Point mutations in a minibinder against a Dokdonia DUF192 domain-containing protein

Target sequence: MSNLIQVKNLPFATIEFYKTFIICKMKEGIVLDIKKTIDLHEHSRSFYNGLKYGFIFDRTVDFTIDPIVYMKCPYYPDINALHIVADKITTKKVIHFEQNFTKYPIKLFKTLDNAITAIKEVEFGAKSTYIESGASSAIK

Starting sequence of the 72-residue helical binder: MSDEERVKKFKKLARQLIEDYKKSGLVDPEVDKAVSKLEKALEKFSEEEFLKHAEKIAKELFKIHLKLVENQ

This is the structural model for those sequences.
């Protein structure tokens, strides 16, 4: 918690911005579709100003992901890790199925704290393929 | 993963999900339609057609999978 920089509240989710990663928390009962995913991605991309960031997806609250999100997700070039927090057996079964459609490796964690500890070990500073910036980000 | 491997994986998933749903004894008209669409695709689609419709195929696979998970 001491590294939290900013919180962005969207109609469907809360994004917590840390120096090198985000935590995305969906609202209960939301259907995450490609349109919502693009909106989330644009906020995150803007925050990190062309640098890759870690993505922690908190799935301890019940919501639905449209499988197209995993196939067409625009944030894969922008991220350097994808961690999912899930504690329910049914959620873990759904995630295992979803891995068949994702083009990016997923790491599964039982607790948010463990996902945070692991993602802090990921090297920060690599540039996204979408944005090349000649100026240092305040995030560094 | 090559396109051939991706199609093979989707076909394997589709066959397994259809089999599991039929064994479950569940009756759901929307899932029954998804099964019918997938059976037609497995029988008649070329590799190219399978790839062209991959998003629709994934949605049908998810309908079956979610039904099975909800009823375990």
């Amino acid at each position: 918690m001491s590294n939290l920089i900013q919180v962005k509240n969207l109609p469907f989710a809360t994004i917590e911005f840390y120096k090198t990663f985000i935590i995305c928390k969906m609202k209960e009962g939301i259907v995450l579709d490609i349109k919502k995913t693009i909106d989330l991605h644009e906020h995150s991309r803007s925050f990190y100003n062309g640098l890759k960031y870690g993505f922690i997806f908190d799935r301890t609250v019940d919501f639905t992901i449209d499988p197209i999100v995993y196939m067409k997700c625009p944030y894969y070039p922008d991220i350097n890790a994808l961690h999912i927090v899930a504690d329910k057996i049914t959620t873990k079964k759904v995630i295992h199925f979803e891995q068949n459609f994702t083009k990016y490796p997923i790491k599964l964690f039982k607790t948010l704290d463990n996902a945070i500890t692991a993602i802090k070990e990921v090297e920060f500073g690599a540039k996204s393929t979408y944005i090349e910036s000649g100026a240092s980000s305040a995030i560094k | 993963m090559s396109d051939e491997e991706r199609v093979k994986k989707f076909k394997k998933l589709a066959r397994q999900l259809i089999e599991d749903y039929k064994k479950s004894g569940l009756v759901d008209p929307e899932v029954d339609k998804a099964v019918s669409k997938l059976e037609k695709a497995l029988e008649k689609f070329s590799e190219e057609e399978f790839l062209k419709h991959a998003e629709k195929i994934a949605k049908e696979l998810f309908k079956i999978h979610l039904k099975l998970v909800e009823n375990q």

The site on the target comprises a loop (T64, I65, D66), the helical stretch after it (P67, I68, Y70, M71, K72), further helical residues (T90, K93, V94, F97, N100, F101) and the loop residue K103. All structures and effects described here come from computed predictions of the interface, not from measurements. Each design adds one mutation to the baseline, the best binder so far. The starting binder has no reliably predicted position on the target.

L61M, in binder helix 3, is predicted to be neutral. Methionine is about as large as leucine and also nonpolar, but more flexible. Neither version settles into a dependable binding mode, and the baseline is unchanged.

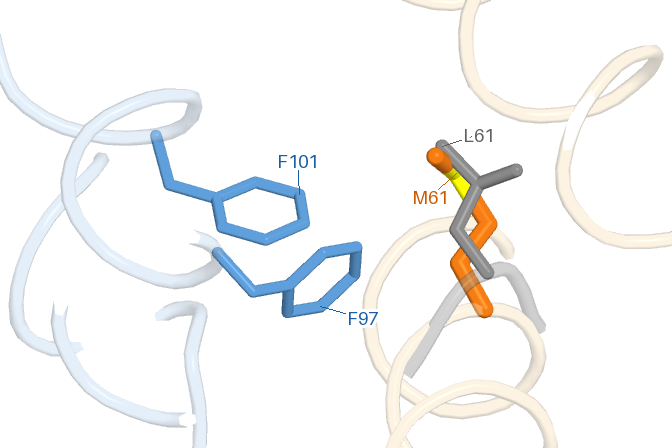
L61M near target F97 and F101, with the old side chain in gray, the new one in orange and target residues in blue. Here and below, any dashes link polar atoms that lie close in one sampled model; a bond that most other predictions lack is treated as absent in the text.

L66Y, further along helix 3, ranks about level with the baseline. The added ring and hydroxyl leave the binder's placement as uncertain as before, so no contacts can be assigned and leucine stays.

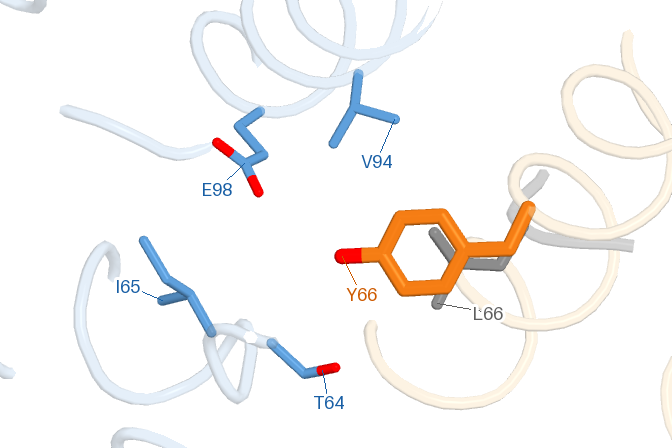
L66Y with target T64, I65, V94 and E98.

F10W, in helix 1, makes no appreciable difference to the calculation. The side chain grows but remains aromatic, the complex is still poorly defined, and the mutation is not kept.

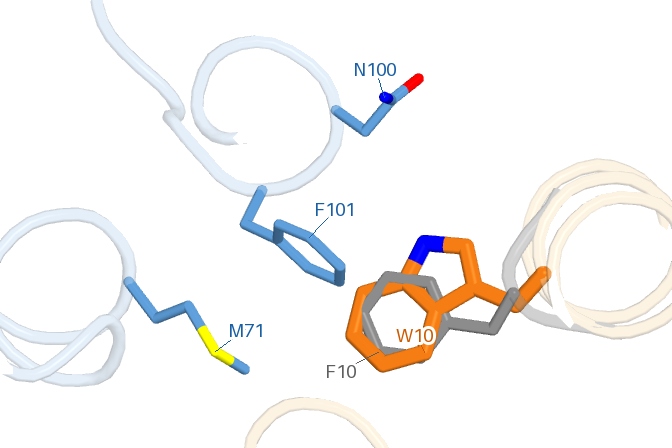
F10W with target M71, N100 and F101.

K9I, at the neighboring position, is predicted to be neutral. Trading a flexible, charged side chain for a branched, nonpolar one does not establish a clear interface.

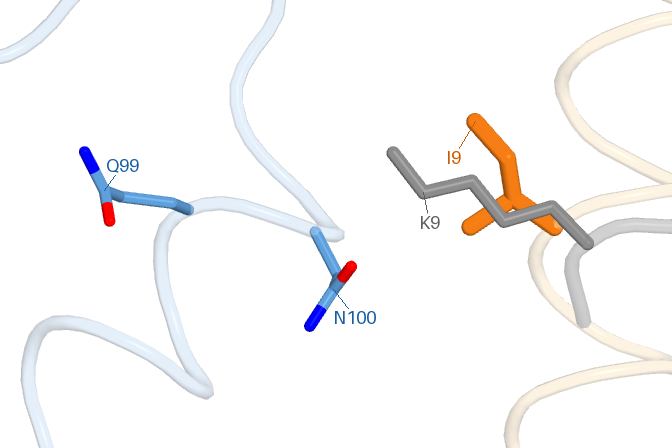
K9I with target Q99 and N100.

K9R ranks about the same as the baseline. It preserves the positive charge that isoleucine removes, so charge at this position seems to matter little while the binder lacks a settled position. K9 is retained.

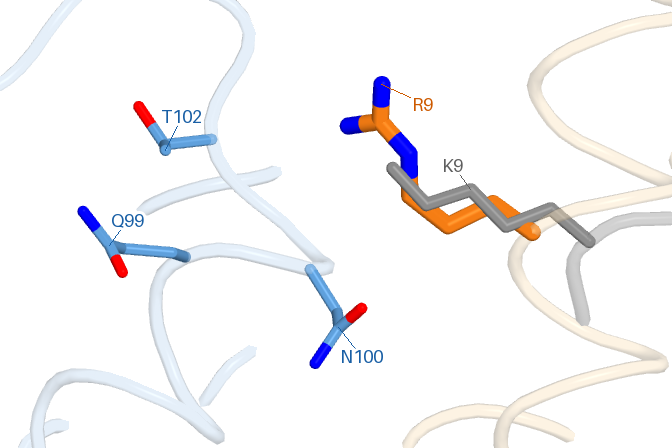
K9R with target Q99, N100 and T102.

L61A is disfavored by the calculation. Alanine removes most of the nonpolar bulk that methionine preserves, which may account for their different outcomes, although neither model is certain enough to identify a lost contact.

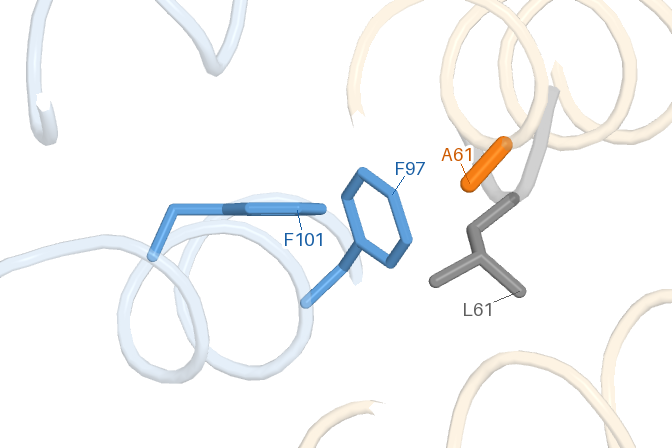
L61A with target F97 and F101.

E55K, in helix 3, ranks worse. It turns a negative charge positive, but the docking is unreliable before and after, so the loss cannot be traced to a particular target residue.

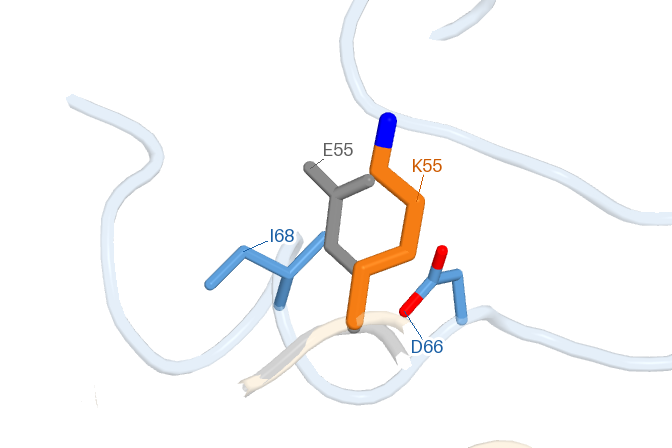
E55K with target D66 and I68, the old binder laid onto the new pose.

L61Y is predicted to be deleterious, again without a trustworthy interface to inspect. With methionine tolerated and both alanine and tyrosine disfavored, position 61 appears to prefer a medium-sized nonpolar side chain.

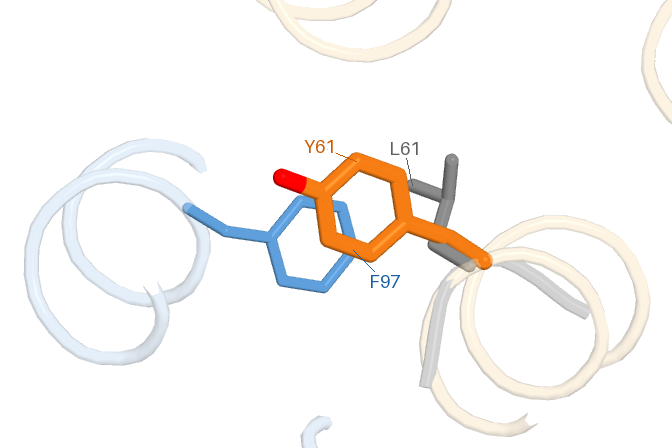
L61Y with target F97, the old binder laid onto the new pose.

L17F, in helix 1, ranks below the baseline. A rigid ring may fit less easily than leucine, but the models supply no dependable contacts to support an explanation. The starting sequence remains the baseline.

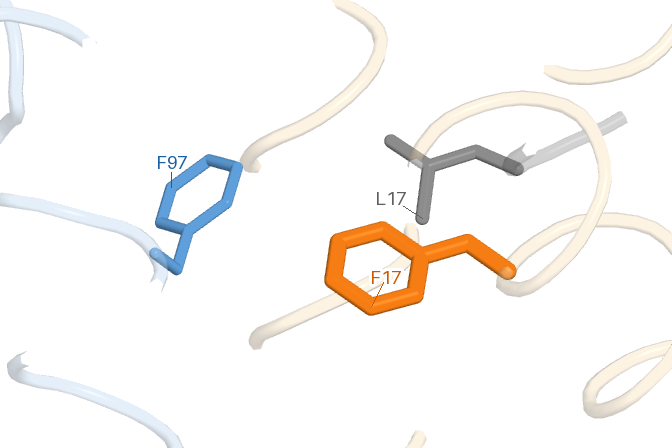
L17F with target F97.

K59R, in helix 3, is favored by the calculation. The binder now takes a well-defined position, in which R59 forms a salt bridge with target D66 and packs against target I68. Lysine carries the same charge, so the gain probably reflects arginine's reach and its flat guanidinium group, which can offer paired hydrogen bonds to a carboxylate. This design becomes the baseline.

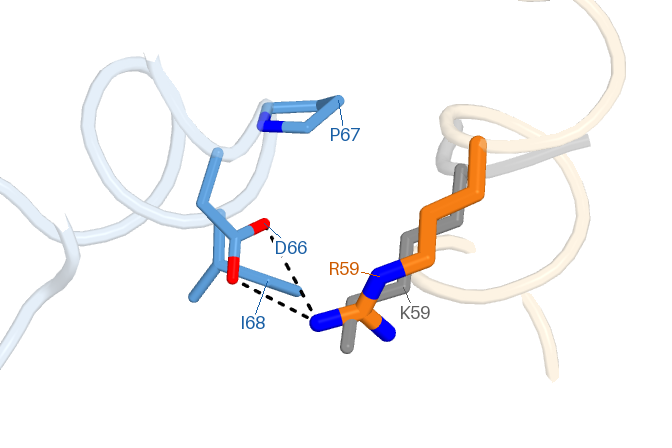
K59R with target D66, P67 and I68.

R59Q ranks worse. Glutamine is shorter and uncharged, and cannot replace the salt bridge to target D66; the binder's placement becomes uncertain again. Taken with the lysine result, this suggests that the position needs both the charge and the shape of arginine, which is kept.

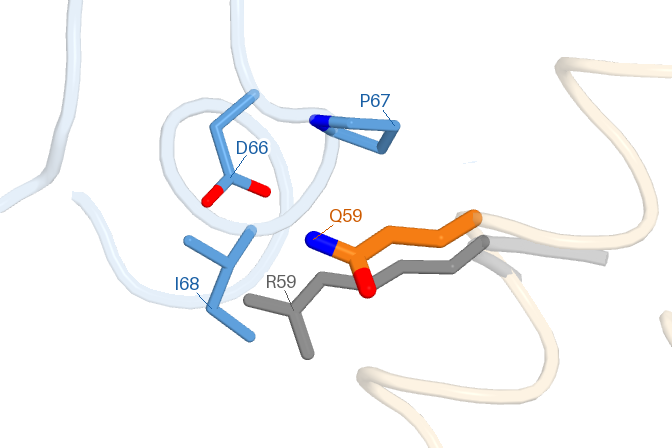
R59Q with target D66, P67 and I68.

H65Y, in helix 3, is predicted to be beneficial. Histidine rests against target F97 alone, whereas tyrosine packs against target K93, V94 and F97 and hydrogen bonds to the backbone of K93. The longer side chain seems well matched to this helical surface, laying a ring over nonpolar atoms while reaching a polar partner. The gain comes even though binder L13 loses contact with target F97 and binder R59 with target I68. Y65 joins R59 in the baseline.

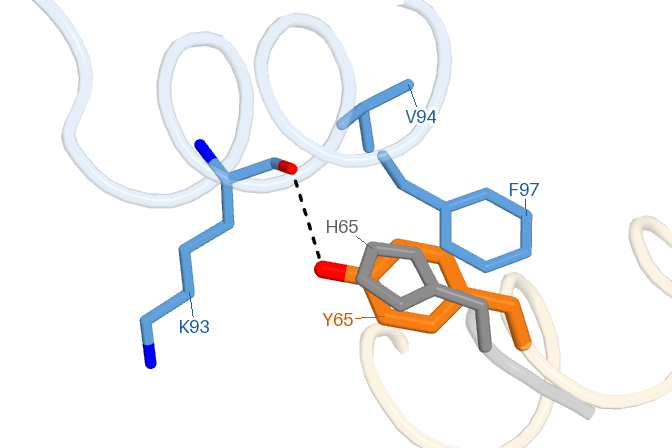
H65Y with target K93, V94 and F97.

L13W, in helix 1, ranks far worse. Leucine packs against target N100 in the baseline, and with tryptophan the model no longer places the binder reliably. The likely cause is that the bulky indole does not fit where helix 1 meets the target, so L13 stays.

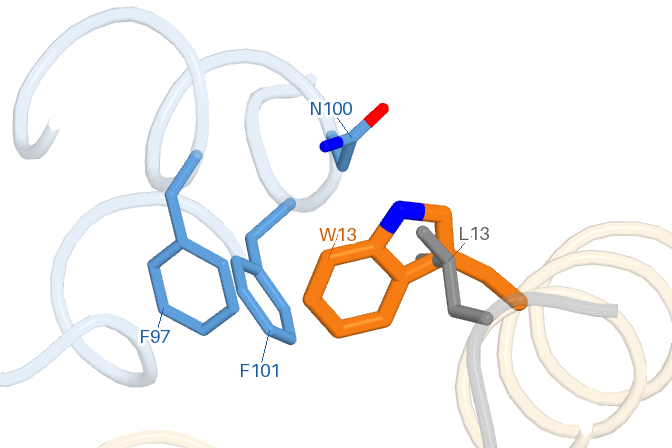
L13W with target F97, N100 and F101.

F10R is strongly disfavored. Phenylalanine lies against target M71 and F101, both nonpolar, and the defined binding mode disappears when arginine replaces it. A charge is probably costly to bury there. The earlier neutral result for tryptophan is compatible with a need for a hydrophobic ring, though it comes from a binder with no settled interface. F10 is retained.

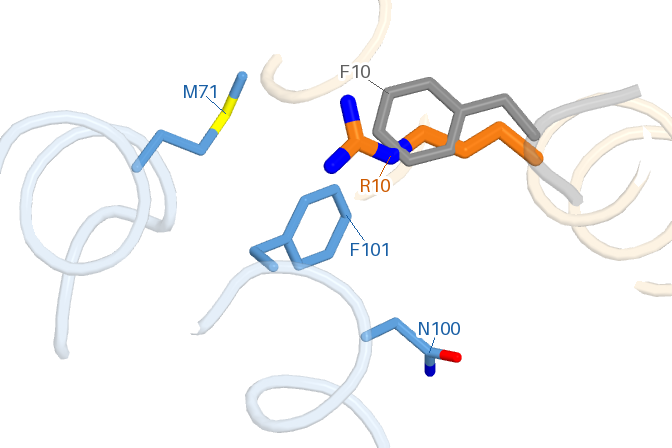
F10R with target M71, N100 and F101.

H53K, in helix 3, is predicted to be neutral. Neither histidine nor lysine makes a persistent contact with the target, consistent with a position outside the interface. The baseline does not change.

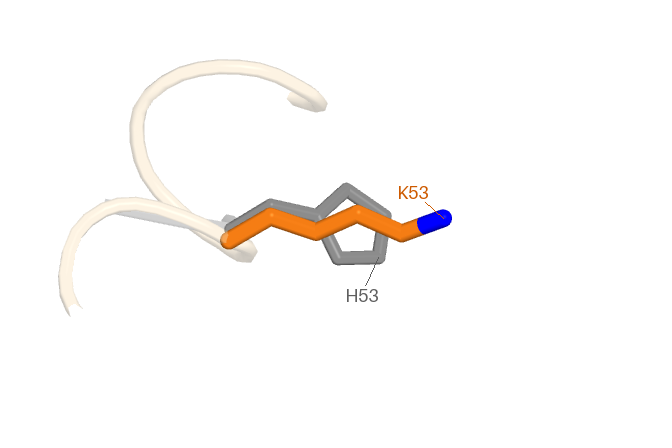
H53K, with no target residue close enough to be drawn.

F62Q, in helix 3, ranks far better. Phenylalanine packs against target P67, F97, E98 and F101. Glutamine keeps the contacts with P67 and F97, gives up the others, and hydrogen bonds to the backbone of target I65. Elsewhere, binder L61 gains contact with target F97 while binder L17 loses its packing there. A slimmer side chain with an amide tip plausibly satisfies the exposed loop backbone, as a phenyl ring cannot, and lets helix 3 seat more snugly. Q62 is carried into the baseline.

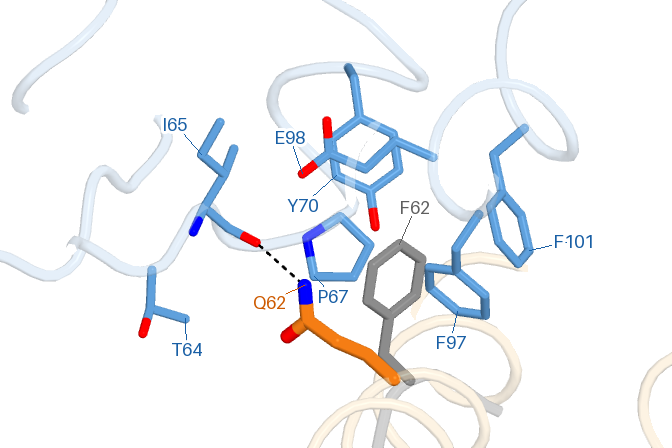
F62Q with target T64, I65, P67, Y70, F97, E98 and F101.

L61A, now made on the baseline carrying R59, Q62 and Y65, is predicted to be strongly deleterious. Leucine packs against target F97 and F101, whereas alanine only grazes F97, and binder K9 also loses its contact with target N100. Shortening the side chain presumably leaves a gap beside the aromatic rings. The penalty is larger than in the starting binder, perhaps because there is now a defined interface to disrupt, and L61 is kept.

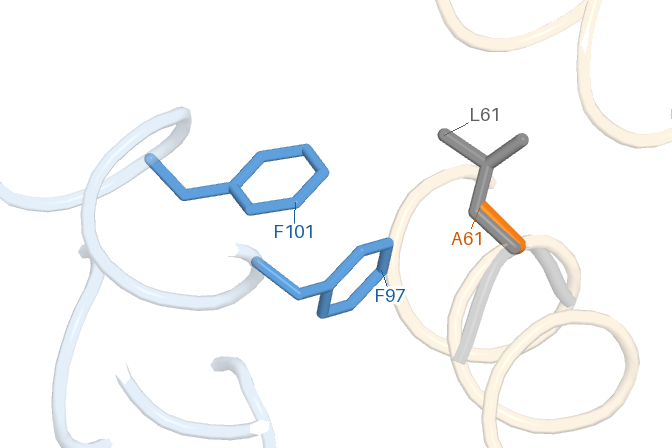
L61A with target F97 and F101.

L17E ranks worse. Leucine and glutamate each make only marginal contact with target F97, so the contacts do not explain the result. Since phenylalanine is also disfavored here, leucine may suit the packing of the binder's own helices, but this is only an inference. The mutation is not kept.

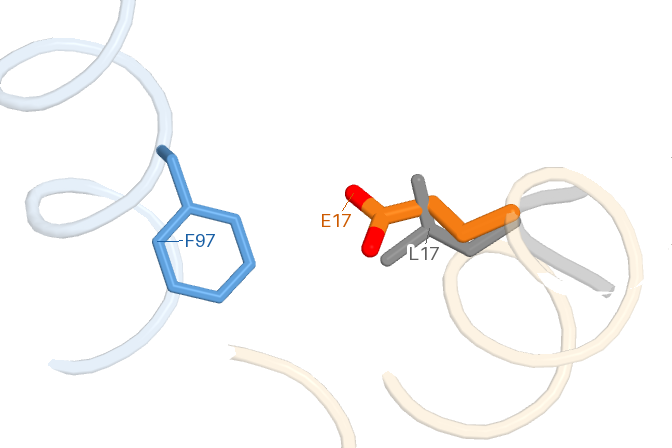
L17E with target F97.

The best design overall combines K59R, F62Q and H65Y. It ranks far better than the starting binder and has a confidently predicted interface.

Final sequence: MSDEERVKKFKKLARQLIEDYKKSGLVDPEVDKAVSKLEKALEKFSEEEFLKHAEKIARELQKIYLKLVENQ

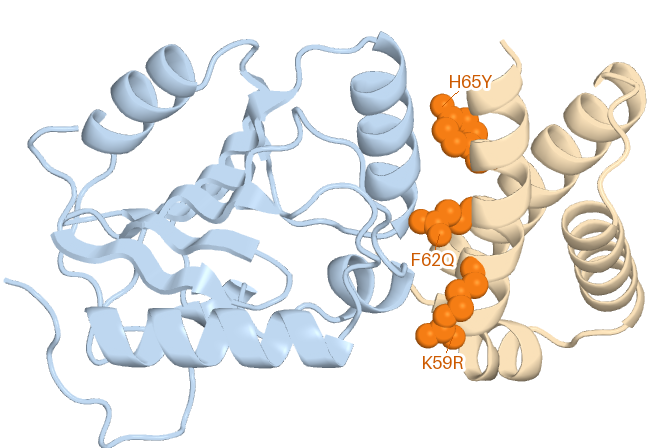
The final complex, with the target in pale blue, the binder in pale orange and the side chains that differ from the start as orange spheres.

The predictions favor a binder that covers the target's aromatic pair, F97 and F101, with nonpolar side chains of fitting size. Binder L13 and L61 contact both rings, F10 contacts F101, and the small A58 sits against target P67, M71 and F101. Position 61 is best served by leucine, with methionine tolerated in the starting binder. Binder K9 and L13 also rest against target N100.

Around this center, the calculation favors polar groups with specific partners, mostly supplied by helix 3. Arginine at binder position 59 pairs with target D66 and packs against P67. Glutamine at 62 and tyrosine at 65 each combine packing on target F97 with a hydrogen bond to the target backbone, at I65 and K93 respectively. Binder E55 forms a salt bridge with target K72 and lies against I68 and M71, which may explain the penalty for reversing its charge. At the far end, binder L66 meets target V94, V69 meets T90, and Q72 hydrogen bonds to K93, though no design establishes how much these contribute.

The changes to avoid, according to the predictions, are arginine at binder position 10, tryptophan at 13, phenylalanine or glutamate at 17, lysine at 55, glutamine at 59, and alanine or tyrosine at 61. A larger hydrophobic side chain is not automatically favored: beside the target's I65 loop, a glutamine that reaches the backbone ranks far above a phenylalanine that only packs.